# Designing an antibody Fv against a MOSC domain protein

The target is a MOSC domain-containing protein, or one domain of it, from unclassified Candidatus Eisenbacteria.

Target sequence: MTPTVVALHLSSASRAPLRRVEQADALLDRGLEGDRHAKPGSRRSVLLMEQEVLGDLGLAAGDVREQVTVRGLDLGALAAGARLRVGGALLEVSEPCAPCARMDELRPGLRAAIAGRRGRFVRVVGAGRIAVGDGLVLQPPG

Starting Fv: VH: QVQLQESGPGLVKPSQTLSLTCTVSAYSISDIGIWNWIRQHPGKGLEWIGYIFGNGITFYNPSLKSRVTISRDTSKNQFSLKLSSVTAADTAVYYCAREYLRSPFGSWGQGTTLTVSS VL: DIQMTQSPSSLSASVGDRVTITCRASQNIYGYLAWYQQKPGKVPKPLIYSASTLQSGVPSRFSGSGSGTDFTLTISSLQPEDVATYFCHQGYRGIHTFGAGTKLELK

Modelled complex:
């Protein structure tokens, strides 16, 4: 199965509805253009989330407020510092996303059920455009 | 292709505890997932009973909560329903089902009829 | 506790008719709505999820619409094999409730 971007979402404000988009510009060392998380130097500016995990927990793309929803990629298997080419952008895997109490607002018990599978932060190490349908390709070391 | 199969006694006397088991194949219940019990009363619609997450955490229909226990046995890849203090109103076809997406019941067992009769 | 009011409770229609079944939720369910078809002696079969997304393998004559509290299942041209009972279902915040059902028969 080829790893694929299946949805993109941008946030303009905390707790505001996310905006689904078909493409987004990844900005070097910031995040996705137009997203409130796009801040210089942040290791938490872009959140990737597996569509398969969302589905198995009764959720849809964007429900956990992720920026990039992916299919066919085990985010938990990626080492910190691993690099992914995603469309025209180069992303570097950083830390796991820890679930917070807001998960239980979506569905009671979700915080515990999603632990360790709540997605993975990346940072932009090569600028470029990401679009729905783009592949994600793990880069060789070096 | 997740497959679910209910098993149980078919007949239970009033005031007893009914016990049903759902055997799951082609998917591990200890992975992430939400495993449900649903029943259908004669001549009536469907009623959700409760679910168990793959990690063992349970949630129940508030109307049944005081009488319901859902549990799992990961070594047998099974999850189970116990409903205490049964009456004739608990006579129904009982289904187990896997929840997926916002339209949760895409995979169902075939159902097992449970009759409460003295 | 979210109540689902489904109407009509029964309905007769001819082959080729446009059929409409409605469900009303007692509060906003944010698109956590599904439709099921159940034939006698069979398990419920999913038709539509997320209010309007057609389940794989379901004929295109079935469609769902609506948002918030008011939802509609439409069969654009009734076929003999569509004789069944239809249920709506909401799953907002992991608490599930079903409509009482609509029994659809041929005239």
């Amino acid at each position: 199965m080829t790893p694929t971007v299946v949805a993109l979402h941008l946030s303009s404000a905390s707790r505001a509805p996310l905006r689904r988009v078909e493409q987004a510009d990844a900005l070097l060392d910031r995040g996705l253009e137009g997203d409130r998380h796009a801040k210089p130097g942040s290791r938490r500016s872009v959140l990737l989330m597996e569509q398969e995990v969302l589905g198995d927990l009764g959720l849809a793309a964007g429900d956990v407020r992720e920026q990039v929803t992916v299919r066919g990629l085990d985010l938990g298997a990626l080492a910190a510092g691993a690099r992914l080419r995603v469309g025209g952008a180069l992303l570097e895997v950083s830390e796991p996303c820890a679930p917070c109490a807001r998960m239980d607002e979506l569905r009671p018990g979700l915080r515990a059920a999603i632990a360790g599978r709540r997605g993975r932060f990346v940072r932009v190490v090569g600028a470029g455009r990401i679009a729905v349908g783009d592949g994600l390709v793990l880069q060789p070391p070096g | 292709q997740v497959q679910l199969q209910e098993s149980g006694p078919g007949l239970v006397k009033p005031s007893q505890t009914l016990s049903l088991t759902c055997t799951v194949s082609a998917y591990s219940i200890s992975d992430i997932g939400i495993w449900n019990w649903i029943r259908q009363h004669p001549g009536k619609g469907l009623e959700w009973i409760g679910y168990i997450f793959g990690n063992g955490i349970t949630f129940y229909n508030p109307s049944l909560k005081s009488r319901v226990t859902i549990s799992r046995d990961t070594s047998k890849n099974q999850f189970s329903l116990k409903l205490s203090s049964v009456t004739a109103a608990d006579t129904a076809v009982y289904y187990c089902a896997r929840e997926y997406l916002r339209s949760p019941f895409g995979s169902w067992g075939q159902g097992t009829t449970l009759t409460v009769s003295s | 506790d979210i109540q689902m009011t489904q109407s009509p409770s029964s309905l007769s229609a001819s082959v080729g008719d446009r059929v409409t079944i409605t469900c009303r939720a007692s509060q906003n369910i944010y698109g956590y709505l599904a439709w099921y078809q159940q034939k006698p002696g069979k398990v419920p079969k999913p038709l539509i999820y997320s209010a309007s997304t057609l389940q794989s393998g379901v004929p295109s004559r079935f469609s769902g619409s609506g948002s918030g509290t008011d939802f509609t299942l439409t069969i654009s041209s009734l076929q003999p094999e569509d004789v069944a009972t239809y249920f709506c279902h909401q799953g907002y915040r992991g608490i599930h409730t079903f409509g009482a059902g609509t029994k659809l028969e041929l005239k």

The site spans two stretches of helix and loop, Gln51 to Asp63 and Asp104 to Arg117. Residues labelled heavy or light are the binder's, numbered sequentially along each chain. All structures and binding outcomes here are computed, with no experimental measurements. Each step mutates the baseline, the best design so far.

## 1. Heavy Y27E + F59I

Heavy Tyr27 hydrogen-bonds to target Asp56, and heavy Phe59 rests on target Pro108 and Gly109. With these mutations, predicted affinity is about the same, and the baseline stays.

Glu27 makes no lasting contact, while Ile59 keeps Pro108. Heavy Ile34 loses its contacts, but heavy Phe53 and Asn55 gain target Leu110 and Ala113 respectively, which may compensate.

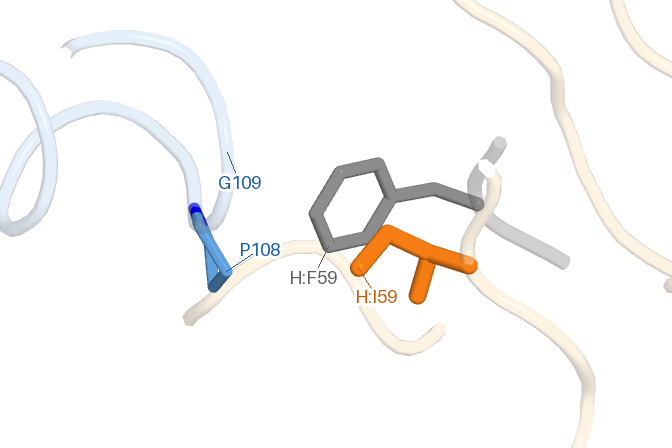
Heavy F59I beside Pro108 and Gly109, with the old side chain gray, the new one orange and target residues blue. These views use one predicted model apiece and draw its polar contacts as dashes; the text follows the consensus of the predictions, so the two can differ.

## 2. Heavy Y27R + D31G + L101Y, light I29V

Heavy Tyr27 bonds to target Asp56, heavy Asp31 grazes target Arg117, and heavy Leu101 lies against target Gly55 with a backbone hydrogen bond. Light Ile29 has no stable contact. The predicted verdict is an improved binder, which becomes the baseline.

Arg27 forms a salt bridge with Asp56. Tyr101 keeps the backbone bond and covers target Gly58, Leu59 and Ala60. Gly31 and Val29 make no lasting contact. Charge pairing and broader packing are plausible causes, though neither is isolated.

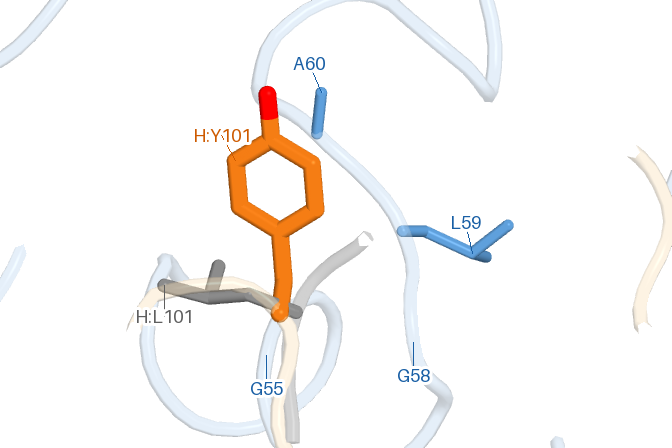
Heavy L101Y with target Gly55, Gly58, Leu59 and Ala60.

## 3. Heavy E99Q + Y100L

Heavy Glu99 forms a salt bridge with target Arg107, and heavy Tyr100 lies against target Gly55 and Asp56. Predicted binding is greatly weakened relative to the baseline.

No reliable pose emerges. Glutamine lacks the charge that pairs with Arg107, and leucine offers Asp56 nothing polar, so either could be responsible.

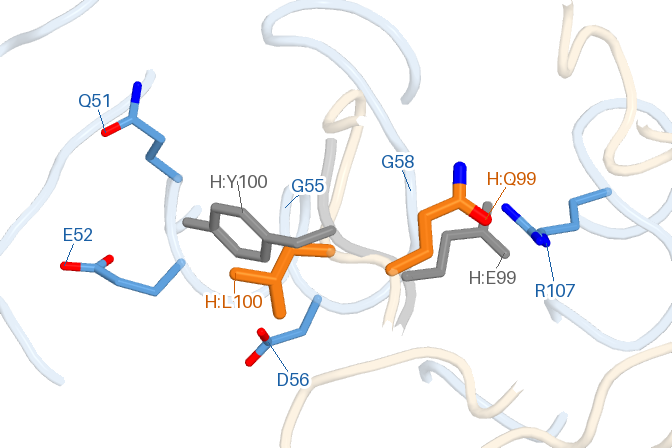
Heavy E99Q + Y100L overlaid on the earlier pose, near target Gly55, Asp56 and Arg107.

## 4. Heavy F53S + E99F + Y100F + Y101I

Heavy Phe53 contacts target Leu57, Arg107, Gly109 and Ala113. Heavy Glu99 pairs with Arg107, while heavy Tyr100 and Tyr101 cover the target from Gly55 to Ala60. With these installed, the model predicts a far inferior binder.

The Fv cannot be placed with confidence. Losing aromatic packing and a salt bridge together may explain this.

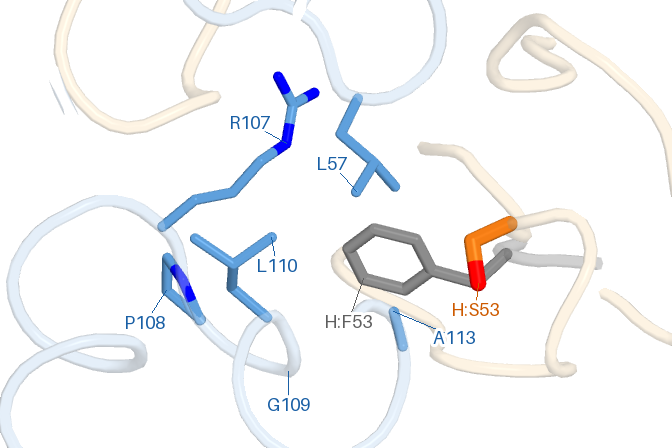
Heavy F53S overlaid on the earlier pose, near target Leu57, Arg107, Gly109 and Ala113.

## 5. Heavy I32F + N55S + I57N + E99L

Heavy Ile32 sits against target Asp56, Leu57 and Arg117, and heavy Asn55 hydrogen-bonds to the target's Ala112 backbone. Heavy Ile57 brushes target Gly109 and Ala112, and heavy Glu99 pairs with Arg107. Once these change, expected affinity is much lower.

The pose is uncertain. Every Glu99 replacement fares badly, suggesting its charge matters, but each comes with other mutations.

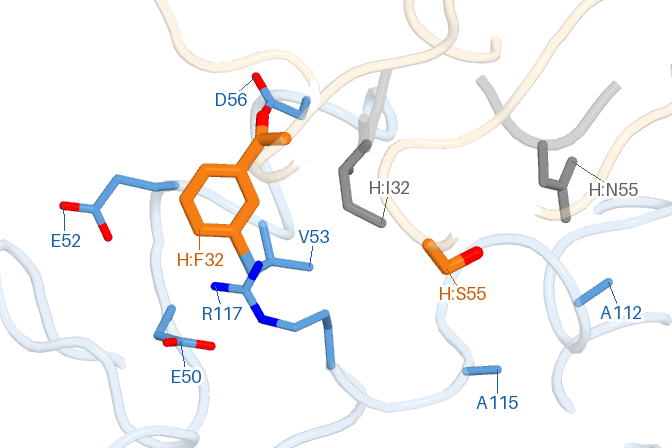
Heavy I32F + N55S near target Asp56, Ala112 and Arg117.

## 6. Heavy I32T + F59L

Heavy Ile32 touches target Asp56, Leu57 and Arg117, and heavy Phe59 touches target Pro108. The computed verdict is a severely impaired binder.

Thr32 gains a hydrogen bond to Asp56 and keeps Leu57 but loses Arg117. Leu59 still meets Pro108. Reduced nonpolar bulk may contribute, but these modest changes do not explain so large a drop.

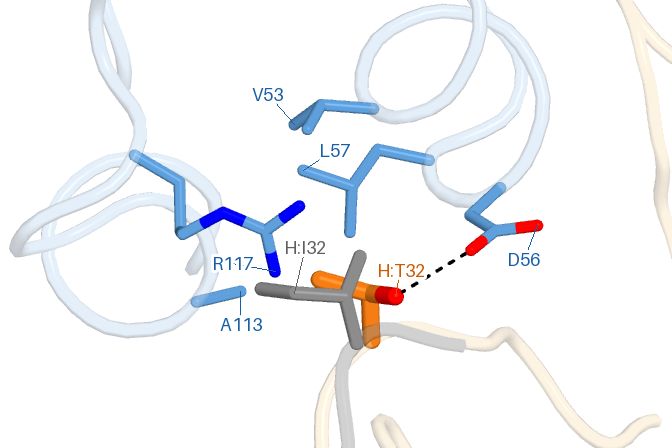
Heavy I32T with target Asp56, Leu57 and Arg117.

## 7. Heavy Y100R

Heavy Tyr100 lies against target Gly55 and Asp56. Predicted binding improves, and the variant becomes the baseline.

Arg100 forms a salt bridge with Asp56, an acid also paired with heavy Arg27 and Arg98. This mutation stands alone, so the gain is its own, probably through charge complementarity.

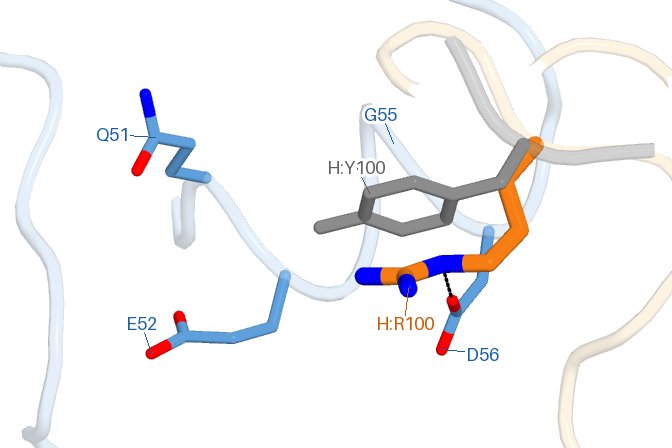
Heavy Y100R near target Glu52, Gly55 and Asp56.

## 8. Heavy N55D + Y101V + R102N, light Y32L

Heavy Asn55 bonds to the target's Ala112 backbone, and heavy Tyr101 covers target Gly55 and Gly58 to Ala60. Heavy Arg102 skims target Gln51, and light Tyr32 hydrogen-bonds to target Asp63. With these installed, the Fv is predicted to bind far less well.

No dependable pose results. The variant removes hydrogen-bond donors and shifts charge negative against a partly acidic site, either of which could hurt.

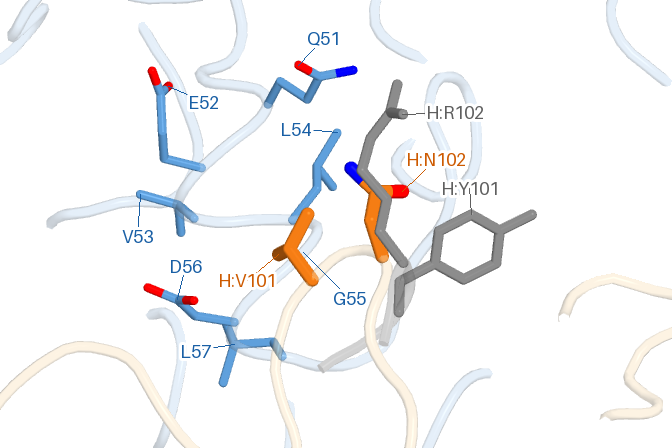
Heavy Y101V + R102N overlaid on the earlier pose, near target Gln51, Gly55 and Asp56.

## 9. Heavy R27F + F53R + F59V + R98K

Heavy Arg27 and Arg98 pair with target Asp56. Heavy Phe53 contacts target Leu57, Arg107, Gly109 and Ala113, and heavy Phe59 meets Pro108. With these mutations, modelled affinity falls sharply.

The model settles on no pose. Phe27 cannot form a salt bridge, and Arg53 would bring positive charge to a largely nonpolar patch beside Arg107. The individual effects are unknown.

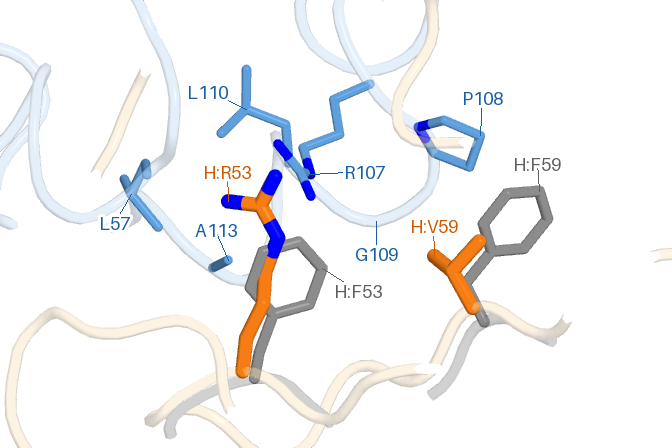
Heavy F53R + F59V overlaid on the earlier pose, near target Leu57, Arg107 and Pro108.

## 10. Heavy F53D + N55S + R100E + Y101T

Heavy Phe53 covers the patch around target Leu57, and heavy Asn55 bonds to target Ala112. Heavy Arg100 pairs with Asp56, and heavy Tyr101 spans the target's Gly55 and following loop. The predicted verdict is a badly impaired binder.

Placement is unreliable. Glu100 would probably repel Asp56, and both aromatic rings give way to small polar groups.

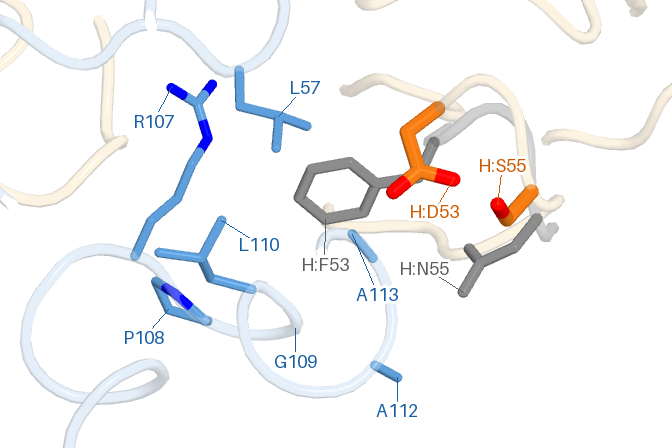
Heavy F53D + N55S overlaid on the earlier pose, near target Leu57, Arg107 and Ala112.

## 11. Heavy I34Q + Y101V

Heavy Ile34 touches target Leu57 and Arg107, while heavy Tyr101 covers target Gly55 and Gly58 to Ala60. Computed binding is much weaker than the baseline's.

There is no trustworthy pose. Glutamine may suit Leu57 poorly, and valine may be too short to replace the ring.

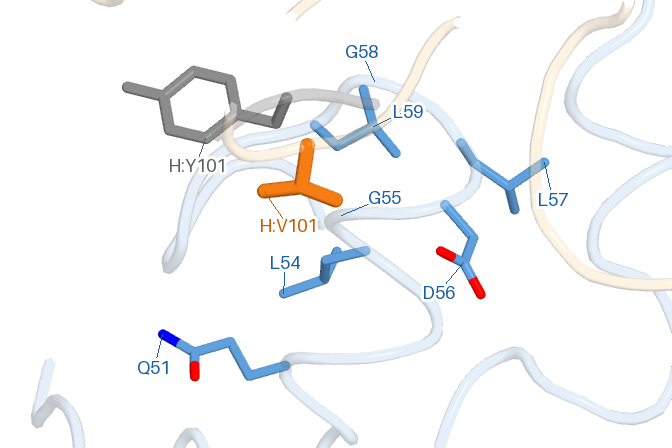
Heavy Y101V overlaid on the earlier pose, near target Gly55, Gly58 and Leu59.

## 12. Heavy R100L

Heavy Arg100 forms a salt bridge with target Asp56. With leucine installed, the prediction is a far inferior binder.

The pose becomes uncertain. Since neutral tyrosine is tolerated here, lost charge is unlikely to be the whole reason. The position seems to prefer a long side chain with a polar tip, so leucine may also account for step 3.

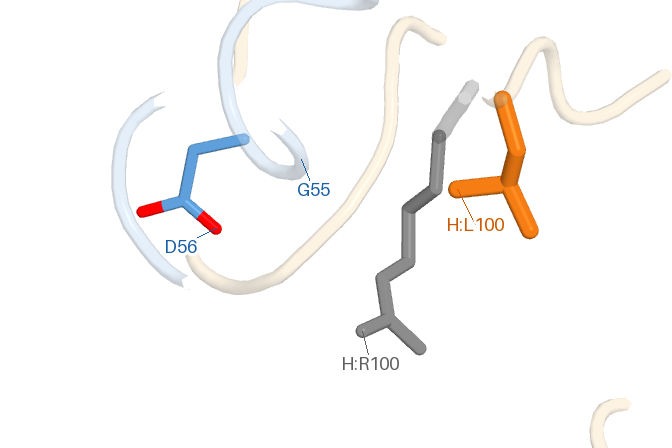
Heavy R100L beside target Gly55 and Asp56.

## 13. Heavy Y101P

Heavy Tyr101 makes a backbone hydrogen bond with target Gly55 and packs against it and Gly58 to Ala60. Once proline is in the sequence, expected affinity is much lower.

Pro101 retains only the Gly55 packing. Heavy Arg102 picks up target Gly58, Ala60 and Asp63, evidently without compensating. Proline lacks a backbone NH and restricts the loop, which may explain why it fares worse than leucine or tyrosine.

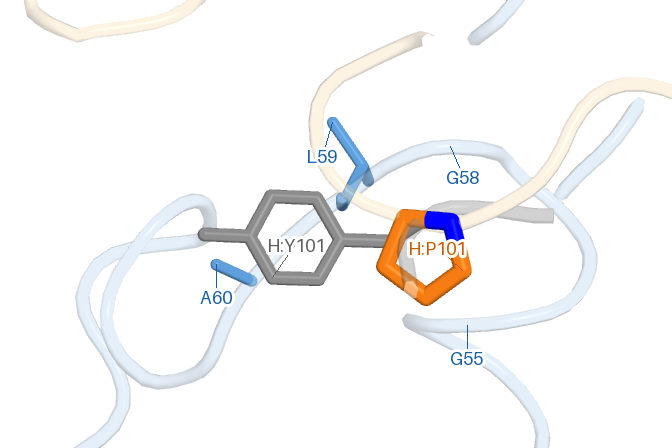
Heavy Y101P with target Gly55, Gly58, Leu59 and Ala60.

## 14. Heavy I32N + I34H

Heavy Ile32 and Ile34 both contact target Leu57, with Ile32 also reaching Asp56 and Arg117, and Ile34 reaching Arg107. The modelled verdict is a strongly impaired binder.

No convincing pose is found. In line with steps 6 and 11, polar side chains appear to suit the surroundings of Leu57 poorly.

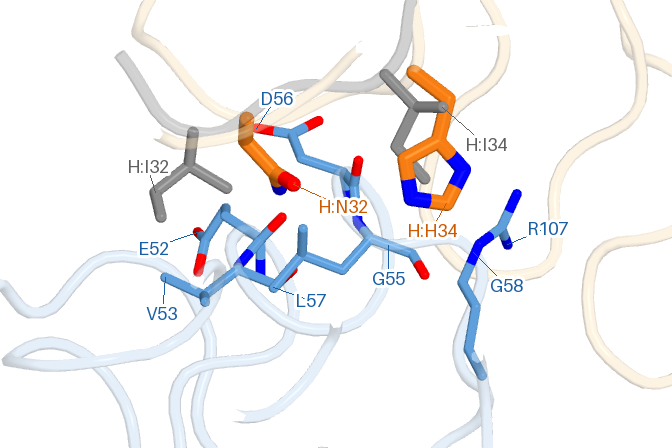
Heavy I32N + I34H overlaid on the earlier pose, near target Asp56, Leu57 and Arg107.

## 15. Heavy P104V, light I95R

Neither heavy Pro104 nor light Ile95 has a stable target contact. Predicted binding improves, and both mutations enter the baseline.

The new residues also stay off the target. However, heavy Arg102 gains a backbone hydrogen bond with target Leu59 and packing against Ala60, and heavy Ser103 bonds backbone to backbone with Gly58. Heavy Phe53 loses Arg107, and heavy Tyr101 loses Gly58. Removing proline may let CDR-H3 settle differently, though the light mutation could contribute.

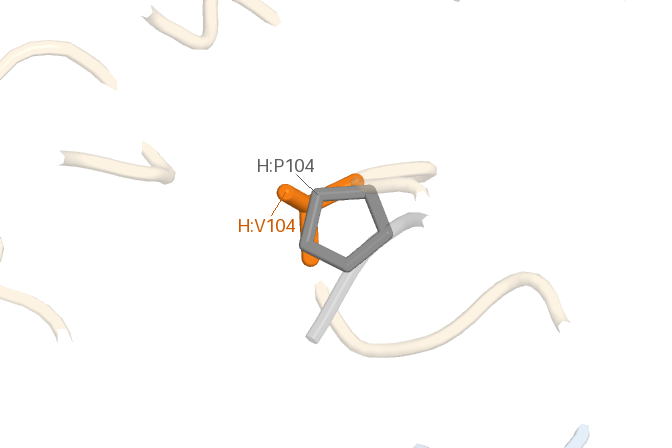
Heavy P104V, with no target residue close enough to draw.

## What the target wants

The best design comes from step 15 and carries heavy Y27R + D31G + Y100R + L101Y + P104V and light I29V + I95R. It is predicted to bind far better than the starting Fv, with a confidently modelled interface.

Final Fv: VH: QVQLQESGPGLVKPSQTLSLTCTVSARSISGIGIWNWIRQHPGKGLEWIGYIFGNGITFYNPSLKSRVTISRDTSKNQFSLKLSSVTAADTAVYYCARERYRSVFGSWGQGTTLTVSS VL: DIQMTQSPSSLSASVGDRVTITCRASQNVYGYLAWYQQKPGKVPKPLIYSASTLQSGVPSRFSGSGSGTDFTLTISSLQPEDVATYFCHQGYRGRHTFGAGTKLELK

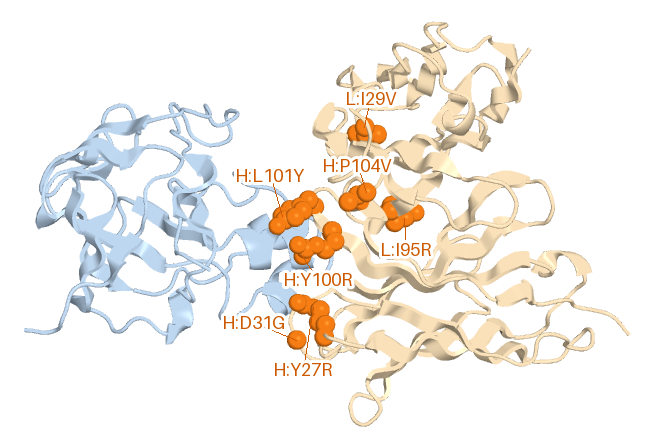
The final complex, with the target pale blue, the binder pale orange and side chains that differ from the start as orange spheres.

The predictions favor arginines at heavy 27, 98 and 100 around target Asp56, with the clearest evidence at 100, and an acid at heavy 99 facing target Arg107. They favor nonpolar packing from heavy Ile32, Ile34 and Phe53 around target Leu57, with heavy Phe59 on Pro108, although these positions change only in combinations.

In CDR-H3, they favor tyrosine at heavy 101 against target Gly55, followed by a backbone able to bond with Gly58 and Leu59. Heavy Arg102 and light Tyr32 engage target Asp63, heavy Tyr51 bonds to Arg107, and light Arg93 bonds to the Glu105 backbone.

The predictions argue most directly against leucine at heavy 100 and proline at heavy 101. Less certainly, they disfavor losing heavy Glu99, placing an acid at heavy 100, or making the contacts around target Leu57 polar.